Biochemist: The target is a UBP-type domain-containing protein: MRECPHAAELPRPEPTPLSETCPECAADGTHPVQLRLCLLCGHVGCCDSSAGQHATKHFKDTGHPVMRTFEPGEKWRWCFVDGSIV

The starting design is an antibody Fv: VH: EVQLVESGAEVKKPGSSVKVSCKASGDSFNILIISWVRQAPGQGLEWMGGINPTFDKTNYAQKFQGRVTITADESTSTAYMELSSLRSEDTAVYYCARIEYYDTGSSPISRGMDVWGQGTTVTVSS VL: QSALTQPASVSGSLGQSVTISCTGSSSDIGDYNSVSWYQQHPGKAPNLMIYDSNRASGVSNRFSGSKSGNTASLTISGLQAEDEADYYCSSSVNALGWVFGGGTKLTVL

In silico complex, binder last:
Amino acid sequence: MRECPHAAELPRPEPTPLSETCPECAADGTHPVQLRLCLLCGHVGCCDSSAGQHATKHFKDTGHPVMRTFEPGEKWRWCFVDGSIV
Amino acid sequence: EVQLVESGAEVKKPGSSVKVSCKASGDSFNILIISWVRQAPGQGLEWMGGINPTFDKTNYAQKFQGRVTITADESTSTAYMELSSLRSEDTAVYYCARIEYYDTGSSPISRGMDVWGQGTTVTVSS
Amino acid sequence: QSALTQPASVSGSLGQSVTISCTGSSSDIGDYNSVSWYQQHPGKAPNLMIYDSNRASGVSNRFSGSKSGNTASLTISGLQAEDEADYYCSSSVNALGWVFGGGTKLTVL
Repeated sequence: MRECPHAAELPRPEPTPLSETCPECAADGTHPVQLRLCLLCGHVGCCDSSAGQHATKHFKDTGHPVMRTFEPGEKWRWCFVDGSIV
Repeated sequence: EVQLVESGAEVKKPGSSVKVSCKASGDSFNILIISWVRQAPGQGLEWMGGINPTFDKTNYAQKFQGRVTITADESTSTAYMELSSLRSEDTAVYYCARIEYYDTGSSPISRGMDVWGQGTTVTVSS
Repeated sequence: QSALTQPASVSGSLGQSVTISCTGSSSDIGDYNSVSWYQQHPGKAPNLMIYDSNRASGVSNRFSGSKSGNTASLTISGLQAEDEADYYCSSSVNALGWVFGGGTKLTVL
């Protein structure tokens, strides 16, 4: 995987997740299909297969550029700005 | 569903500039990345550059660096490509295309250029 | 010209299979590159057919894509007359950096 500038500037260690699941889904009464963790602030959101698409909405609202999977056994990070795995 | 509608055909003289517009209809422009691809008569596809409008982040193919400027106006859901210092070899059809990524399953994927404009013919002749 | 090399033309008979190759350097087709395939009929805009090993929405399962080493391949099985078109591969490492192959004209005999 290729290092992007946004990944190089992330906090180390990564932020503590702010919740165990997607709080926006809880508020909406919707089901998060899979979870994502914002690597800048610790927001936990849902993937785009979910009705709310809250991880993508978080990116749109905050500009925080990189998330990772928050699913057990998965090990990828995604940069919204570059549109790539990082 | 997103549709991309480009501005009309242009006839230009060498040394001038052309600005082609690409208007998105539908509700997904906010997360769309727009690319510009040209095709000279009888030739293949050539990527020129693209823009992520949310961050005003652009990138250009090295061949066009310095001559191409790509911009977007989110309020009108329109991207623009301007090519300057036109030469006869810039005669081509200019396409805009969207690139979208989705976070659906084990990892997000880029889906390539899944929606294309109808193409804008630019003819450069003296 | 293009960083990706495709044969200029391929042909196949109705009902047969053909494979179109797309070869690049390790930086153009490697572990990090996404490869996509486009079909273009005369006078029309290109249509996305394949992104990596996935078919675009509405694309027949007769189309498949694969990548091995520095070569991506588009395979079309059960050739039909409407498959006669130009085919382009493209690669990228991110959504703002693309290269296209030179294109392959498929003739259905």

How does it sit on the target?

Structural biologist: It has no reliably predicted placement. All structures and outcomes here are computed rather than measured, so they are plausible but unconfirmed. HC and LC mark the antibody's heavy and light chains, each numbered sequentially, and residues without either label belong to the target. Each trial is compared with the parent, the best design so far.

Biochemist: What does HC I31M do in the first trial?

Structural biologist: It scores level with the start, which remains the parent. HC Met31, in CDR-H1, lies against the target's Phe59 and Lys60, but this contact brings no clear advantage.

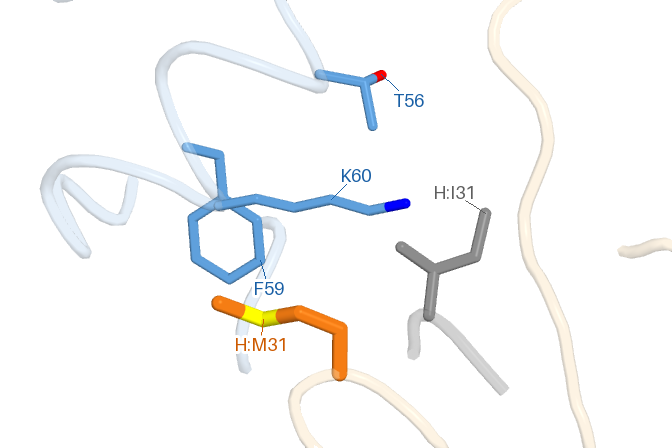
HC I31M, with the old side chain gray, the new one orange, and target Thr56, Phe59 and Lys60 blue. Each close-up shows one of several predicted models, with close polar atoms joined by dashes; the text counts only contacts that most of the models share.

Biochemist: And HC F55Y/D103S/G105E?

Structural biologist: That scores below the parent. It adds a hydroxyl to CDR-H2 and moves a negative charge along CDR-H3, but neither design has a dependable pose to explain the result.

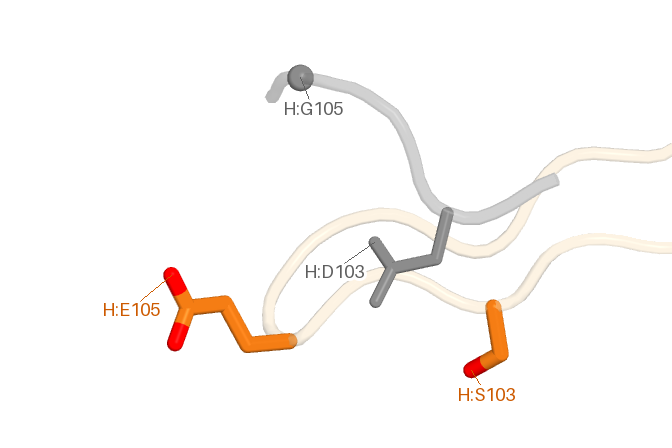
HC D103S/G105E, with the old binder laid onto the new pose and no target residue near enough to draw.

Biochemist: What about HC I31N/P108Q/I109T?

Structural biologist: The calculation disfavors it. Three nonpolar side chains become polar, and CDR-H3 loses a proline's constraint. The placement stays uncertain, and no single replacement can be blamed.

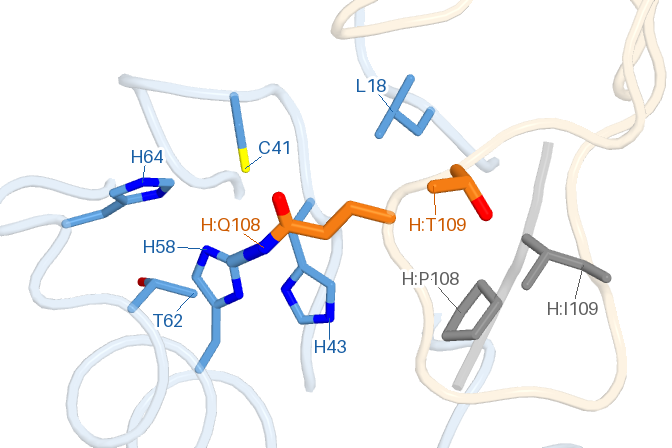
HC P108Q/I109T, with the old binder laid onto the new pose, near target His43, His58 and His64.

Biochemist: How does HC F55D fare?

Structural biologist: It makes little difference and is not kept. An aromatic ring gives way to a small acid, with no trustworthy pose before or after.

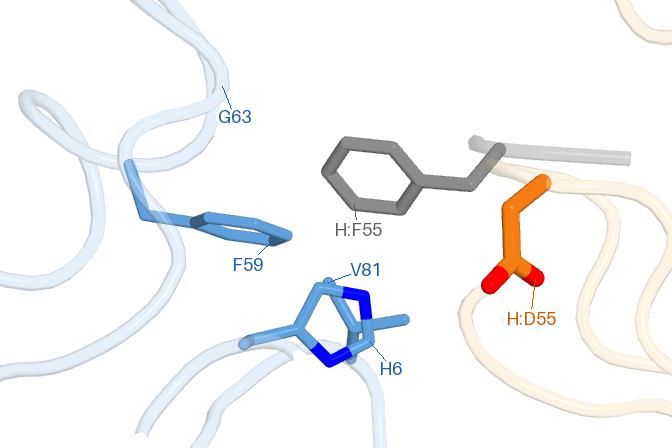
HC F55D with target His6, Phe59, Gly63 and Val81.

Biochemist: And HC D103A?

Structural biologist: It is expected to hurt. Alanine removes the carboxylate, which suggests that this group is useful, although the pose is too uncertain to name a partner.

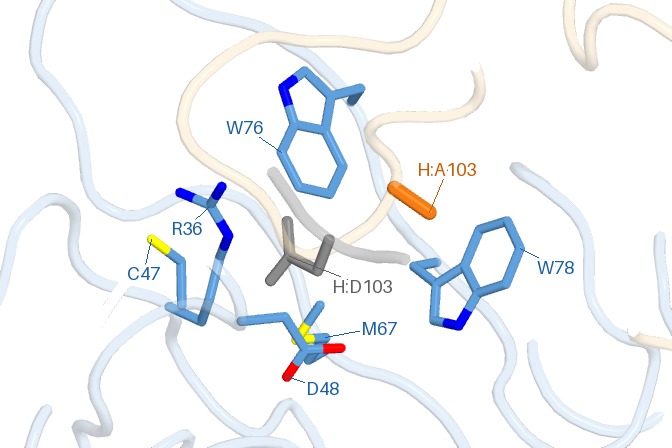
HC D103A with target Arg36, Cys47, Asp48 and Met67.

Biochemist: What happens with HC R111I?

Structural biologist: It scores far above the start and becomes the parent. The antibody now has a defined pose, yet HC Ile111 makes no consistent target contact, so direct contacts do not explain the gain. Losing a long, positive side chain may help CDR-H3 adopt a suitable shape.

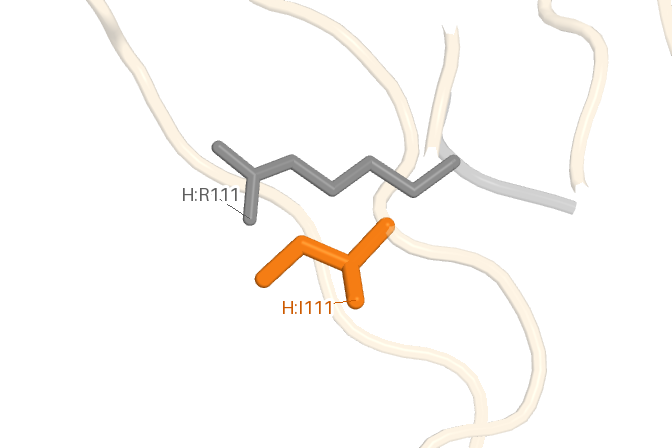
HC R111I, with no target residue near enough to draw.

Biochemist: What comes of HC K57Y/Y102K/D103W?

Structural biologist: It is strongly disfavored. In the parent, HC Lys57 forms a salt bridge with Asp82, and HC Tyr102 rests on Asp48 and hydrogen-bonds to its backbone. HC Asp103 pairs with Arg36 while fitting against Cys47, Asp48 and Met67. The variant has no reliable pose, plausibly because bulky aromatics replace both charged partners, though the three effects cannot be separated.

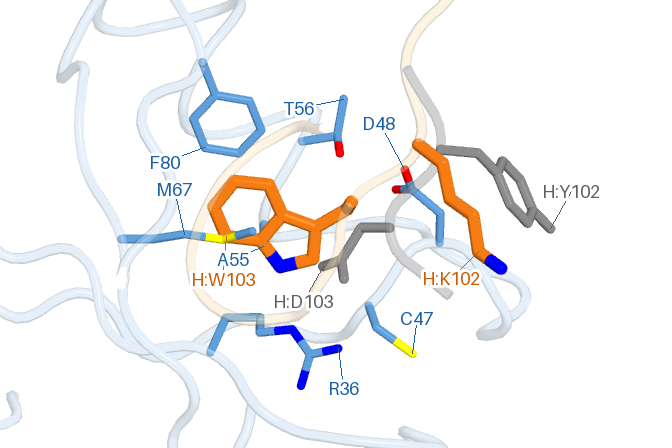
HC Y102K/D103W, laid onto the parent's pose, with target Arg36, Cys47, Asp48 and Met67.

Biochemist: And HC I109P?

Structural biologist: The calculation strongly favors it, and it is carried forward. The isoleucine has no persistent contact, whereas HC Pro109 sits against Trp76 and Trp78. Proline's ring suits aromatic faces and restricts the backbone, so it probably both fills this site and steadies the loop.

Elsewhere, HC Pro108 gains contact with Ile85, HC Lys57 reaches Val81, and the HC Thr104 backbone hydrogen-bonds to Ser49. In exchange, HC Tyr102 leaves Asp48 and HC Gly105 loses its backbone bond to Gln34.

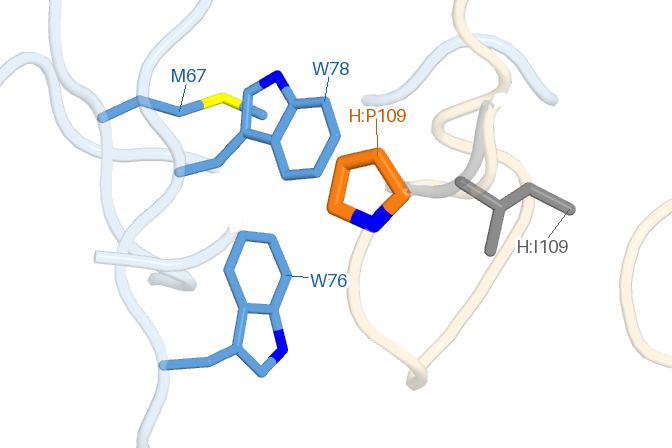
HC I109P with target Met67, Trp76 and Trp78.

Biochemist: How about HC D103E/G105F/P109S?

Structural biologist: It falls far below the parent, and the pose becomes uncertain. Glutamate lengthens the acid that pairs with Arg36, phenylalanine adds bulk where the HC Gly105 backbone bonds to that same arginine, and serine removes the ring lying on the tryptophans. Any of these could contribute.

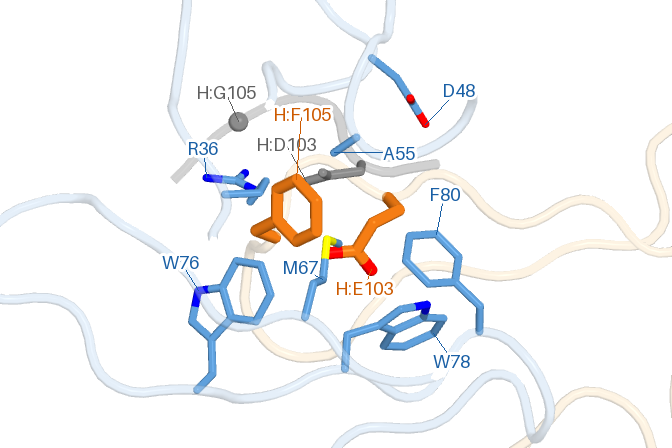
HC D103E/G105F, laid onto the parent's pose, with target Arg36, Asp48, Trp76 and Trp78.

Biochemist: What does HC P109A do by itself?

Structural biologist: It is expected to hurt greatly. Where proline meets both tryptophans, alanine only grazes Trp78. The loop rearranges, bringing HC Ser106 and HC Ser107 to Trp76 and HC Pro108 to Trp78. However, HC Pro108 leaves Ile85, HC Lys57 leaves Val81, and HC Gly105 loses its bond to Arg36. With isoleucine and alanine both far behind proline, nonpolar character alone seems insufficient here.

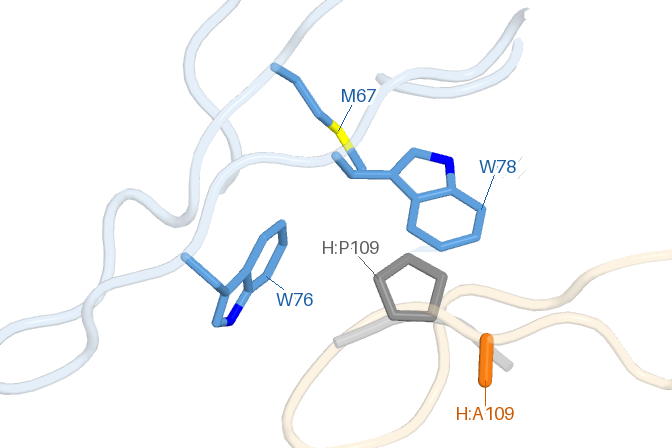
HC P109A with target Met67, Trp76 and Trp78.

Biochemist: And HC D103R/S106R with LC Y32V?

Structural biologist: That combination is heavily disfavored and has no dependable placement. HC Arg103 would put a positive charge beside Arg36. Another arginine replaces HC Ser106, which only brushes Gln34, Glu74 and Trp76, while valine removes the LC Tyr32 ring that rests on Ile85. Charge repulsion is a reasonable suspect, but this trial does not isolate it.

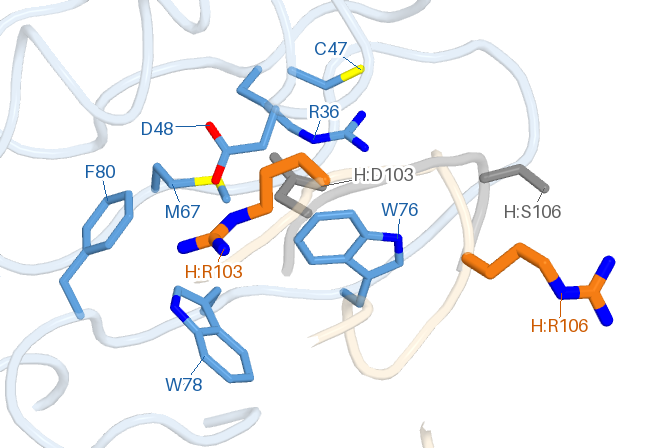
HC D103R/S106R with target Arg36, Asp48, Met67 and Trp76.

Biochemist: What about HC D103Y/T104Y/P108V?

Structural biologist: It scores far below the parent, again without a settled pose. Tyrosine cannot replace the salt bridge from HC Asp103 to Arg36, and adjacent large rings may crowd the stretch whose backbone bonds to Asp48 and Ser49. Valine also replaces the proline lying against Trp76 and Ile85.

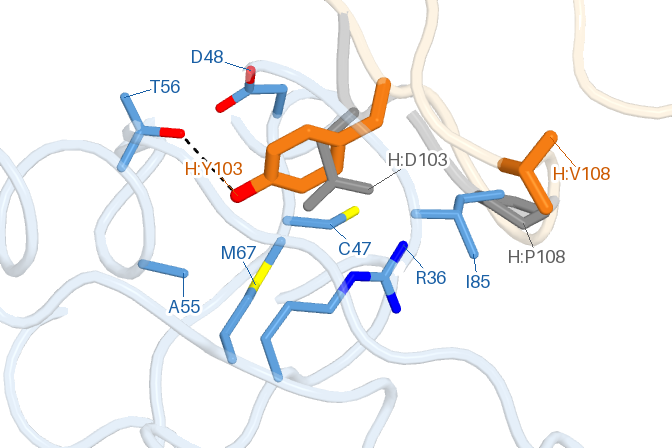
HC D103Y/P108V with target Arg36, Cys47, Asp48 and Ile85.

Biochemist: How does HC I99V/Y101P/I111A compare?

Structural biologist: It is expected to hurt badly. HC Ile99 has no regular target contact, but HC Tyr101 lies against Trp78, Phe80 and Gly83 and hydrogen-bonds to the Phe80 backbone. In this parent, HC Ile111 also meets Trp78. The variant cannot be placed reliably, perhaps because it strips away much of the packing around that tryptophan.

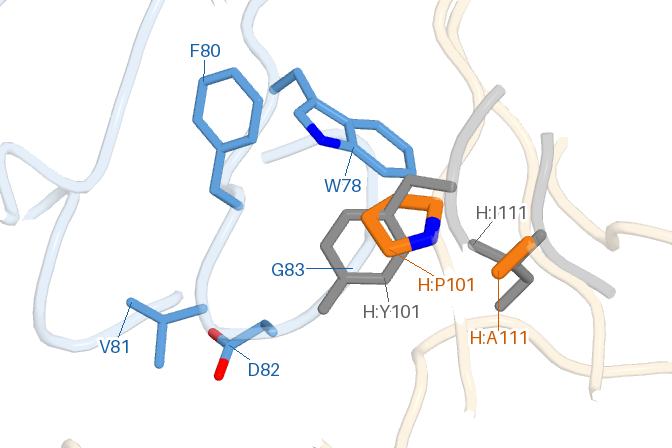
HC Y101P/I111A with target Trp78, Phe80 and Gly83.

Biochemist: And LC N94T?

Structural biologist: The calculation has no clear preference, so the parent stays. The asparagine in CDR-L3 skims Asp82, Gly83 and Ser84, while threonine leans on Arg2. This looks like an exchange of minor contacts.

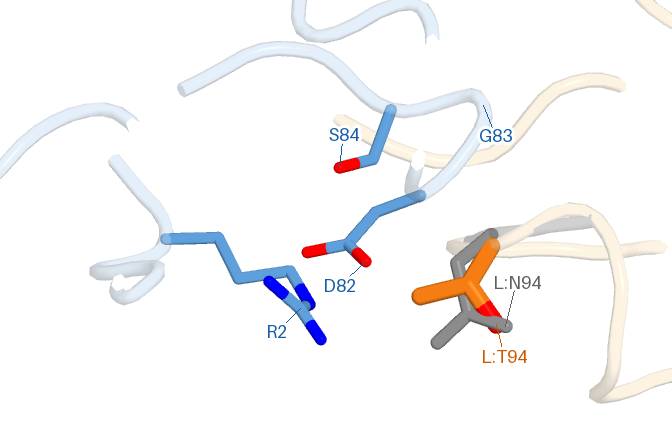
LC N94T with target Arg2, Asp82, Gly83 and Ser84.

Biochemist: What happens with HC P108L?

Structural biologist: It scores about the same and is not adopted. Leucine covers Trp76 and Ile85 as proline does, while the HC Gly105 backbone switches its hydrogen bond from Arg36 to Gln34. Nonpolar packing appears to matter more here than the ring itself.

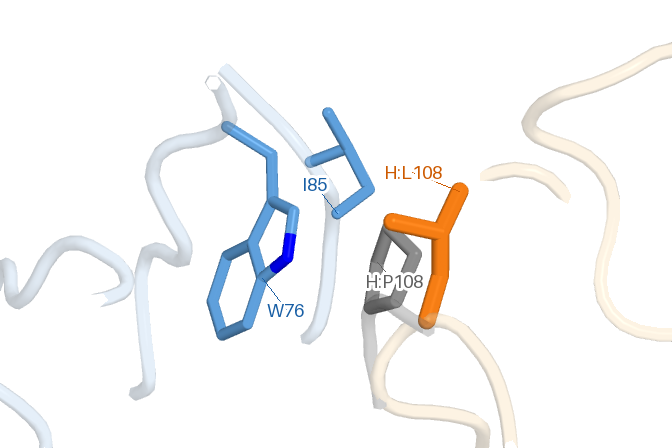
HC P108L with target Trp76 and Ile85.

Biochemist: What about HC I31N/N52Y with LC V93S?

Structural biologist: This scores above the parent and takes its place. HC Asn31 lies against Lys60, where isoleucine has no lasting contact. HC Tyr52 trades asparagine's hydrogen bond to the Val81 backbone for packing against that valine, a suitable partner for an aromatic ring. LC Ser93 brushes Gly83 and Ser84 as valine does, and also grazes Arg2. The added packing may explain the gain, but the credit belongs to the set.

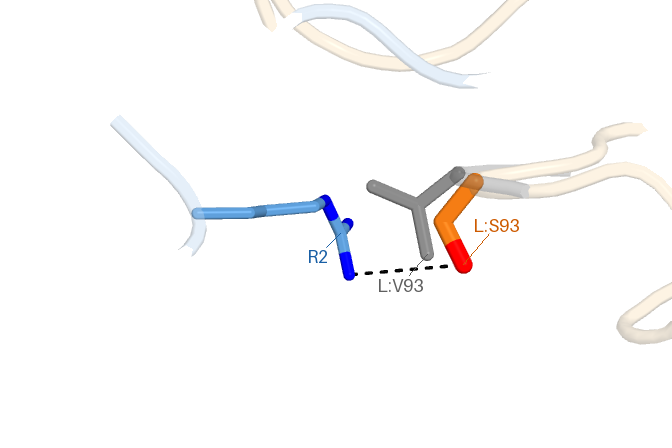
LC V93S with target Arg2.

Biochemist: And HC Y101H?

Structural biologist: The calculation strongly disfavors it. Tyrosine fits against Trp78, Phe80 and Gly83, here hydrogen-bonding to the backbones of the latter two. Histidine contacts Asp48 instead, and HC Gly105 loses its bond to Arg36. The smaller, more polar ring probably cannot reproduce tyrosine's packing or the reach of its hydroxyl.

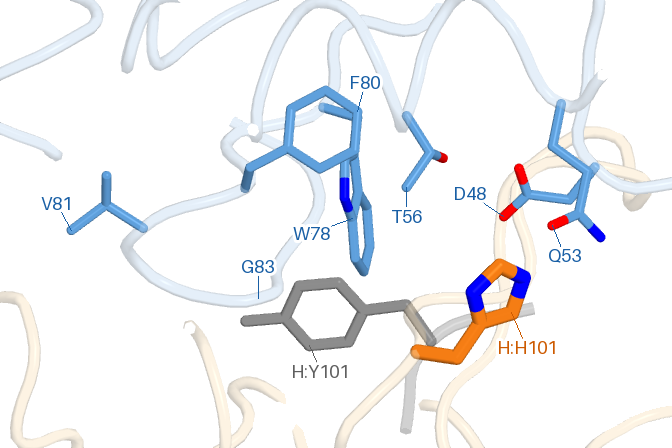
HC Y101H with target Asp48, Trp78, Phe80 and Gly83.

Biochemist: How does HC D103S fare?

Structural biologist: It scores far below the parent. HC Asp103 forms the Arg36 salt bridge, nestles against Cys47, Asp48 and Met67, and bonds to Asp48 through its backbone. Serine would relieve the close approach of two acids, HC Asp103 and target Asp48, yet the pose becomes unreliable. Together with the alanine result, this suggests that the salt bridge outweighs that repulsion.

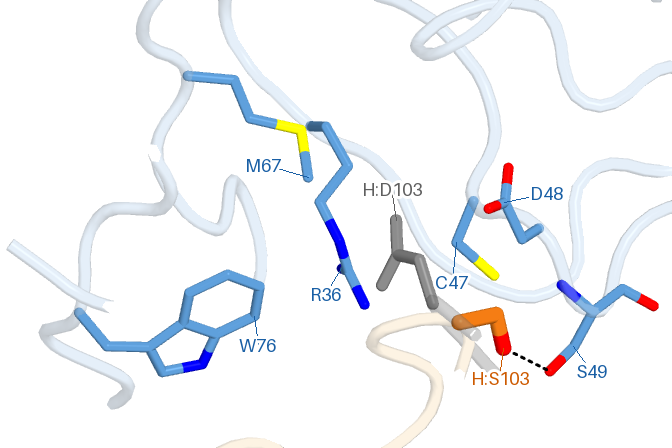
HC D103S with target Arg36, Cys47, Asp48 and Met67.

Biochemist: Which design comes out best overall?

Structural biologist: The one carrying HC I31N/N52Y/I109P/R111I and LC V93S. It scores far above the start, and its interface is confidently predicted. Its sequence is: VH: EVQLVESGAEVKKPGSSVKVSCKASGDSFNNLIISWVRQAPGQGLEWMGGIYPTFDKTNYAQKFQGRVTITADESTSTAYMELSSLRSEDTAVYYCARIEYYDTGSSPPSIGMDVWGQGTTVTVSS VL: QSALTQPASVSGSLGQSVTISCTGSSSDIGDYNSVSWYQQHPGKAPNLMIYDSNRASGVSNRFSGSKSGNTASLTISGLQAEDEADYYCSSSSNALGWVFGGGTKLTVL

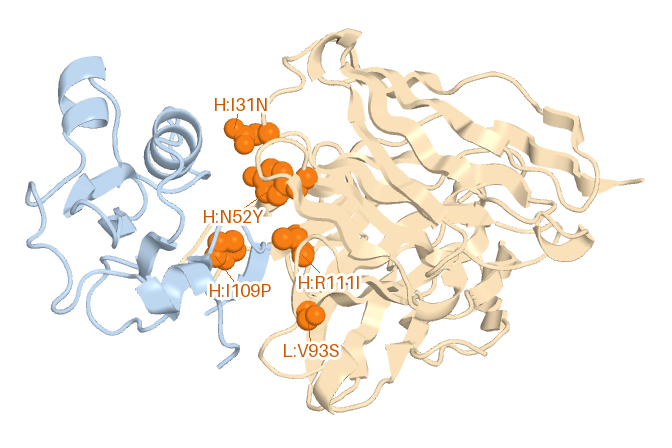
The whole final complex, with the target pale blue, the binder pale orange, and side chains that differ from the start as orange spheres.

Biochemist: So what does this target want from a binder?

Structural biologist: The predictions favor a CDR-H3 that covers Trp76, Trp78 and Phe80 while offering an acid to Arg36. Single replacements give the clearest support for HC Pro109 on the tryptophans, HC Tyr101 for aromatic packing and hydrogen bonds to the target backbone, and HC Asp103 for the salt bridge. Isoleucine is much preferred to arginine at HC position 111, while HC position 108 accepts proline or leucine. The loop's backbone adds hydrogen bonds to Arg36, Asp48, Ser49 and Trp76.

Around that core, the favored design sets HC Lys57 against Asp82, HC Tyr52 and HC Phe55 against Val81, HC Asn31 against Lys60, and LC Tyr32 against Ile85, though their individual worth is less certain. The predictions argue against removing the acid at HC position 103, shrinking HC Tyr101 or replacing HC Pro109. Bulky residues at HC positions 103 to 106 also look unfavorable, but that evidence comes only from combined replacements.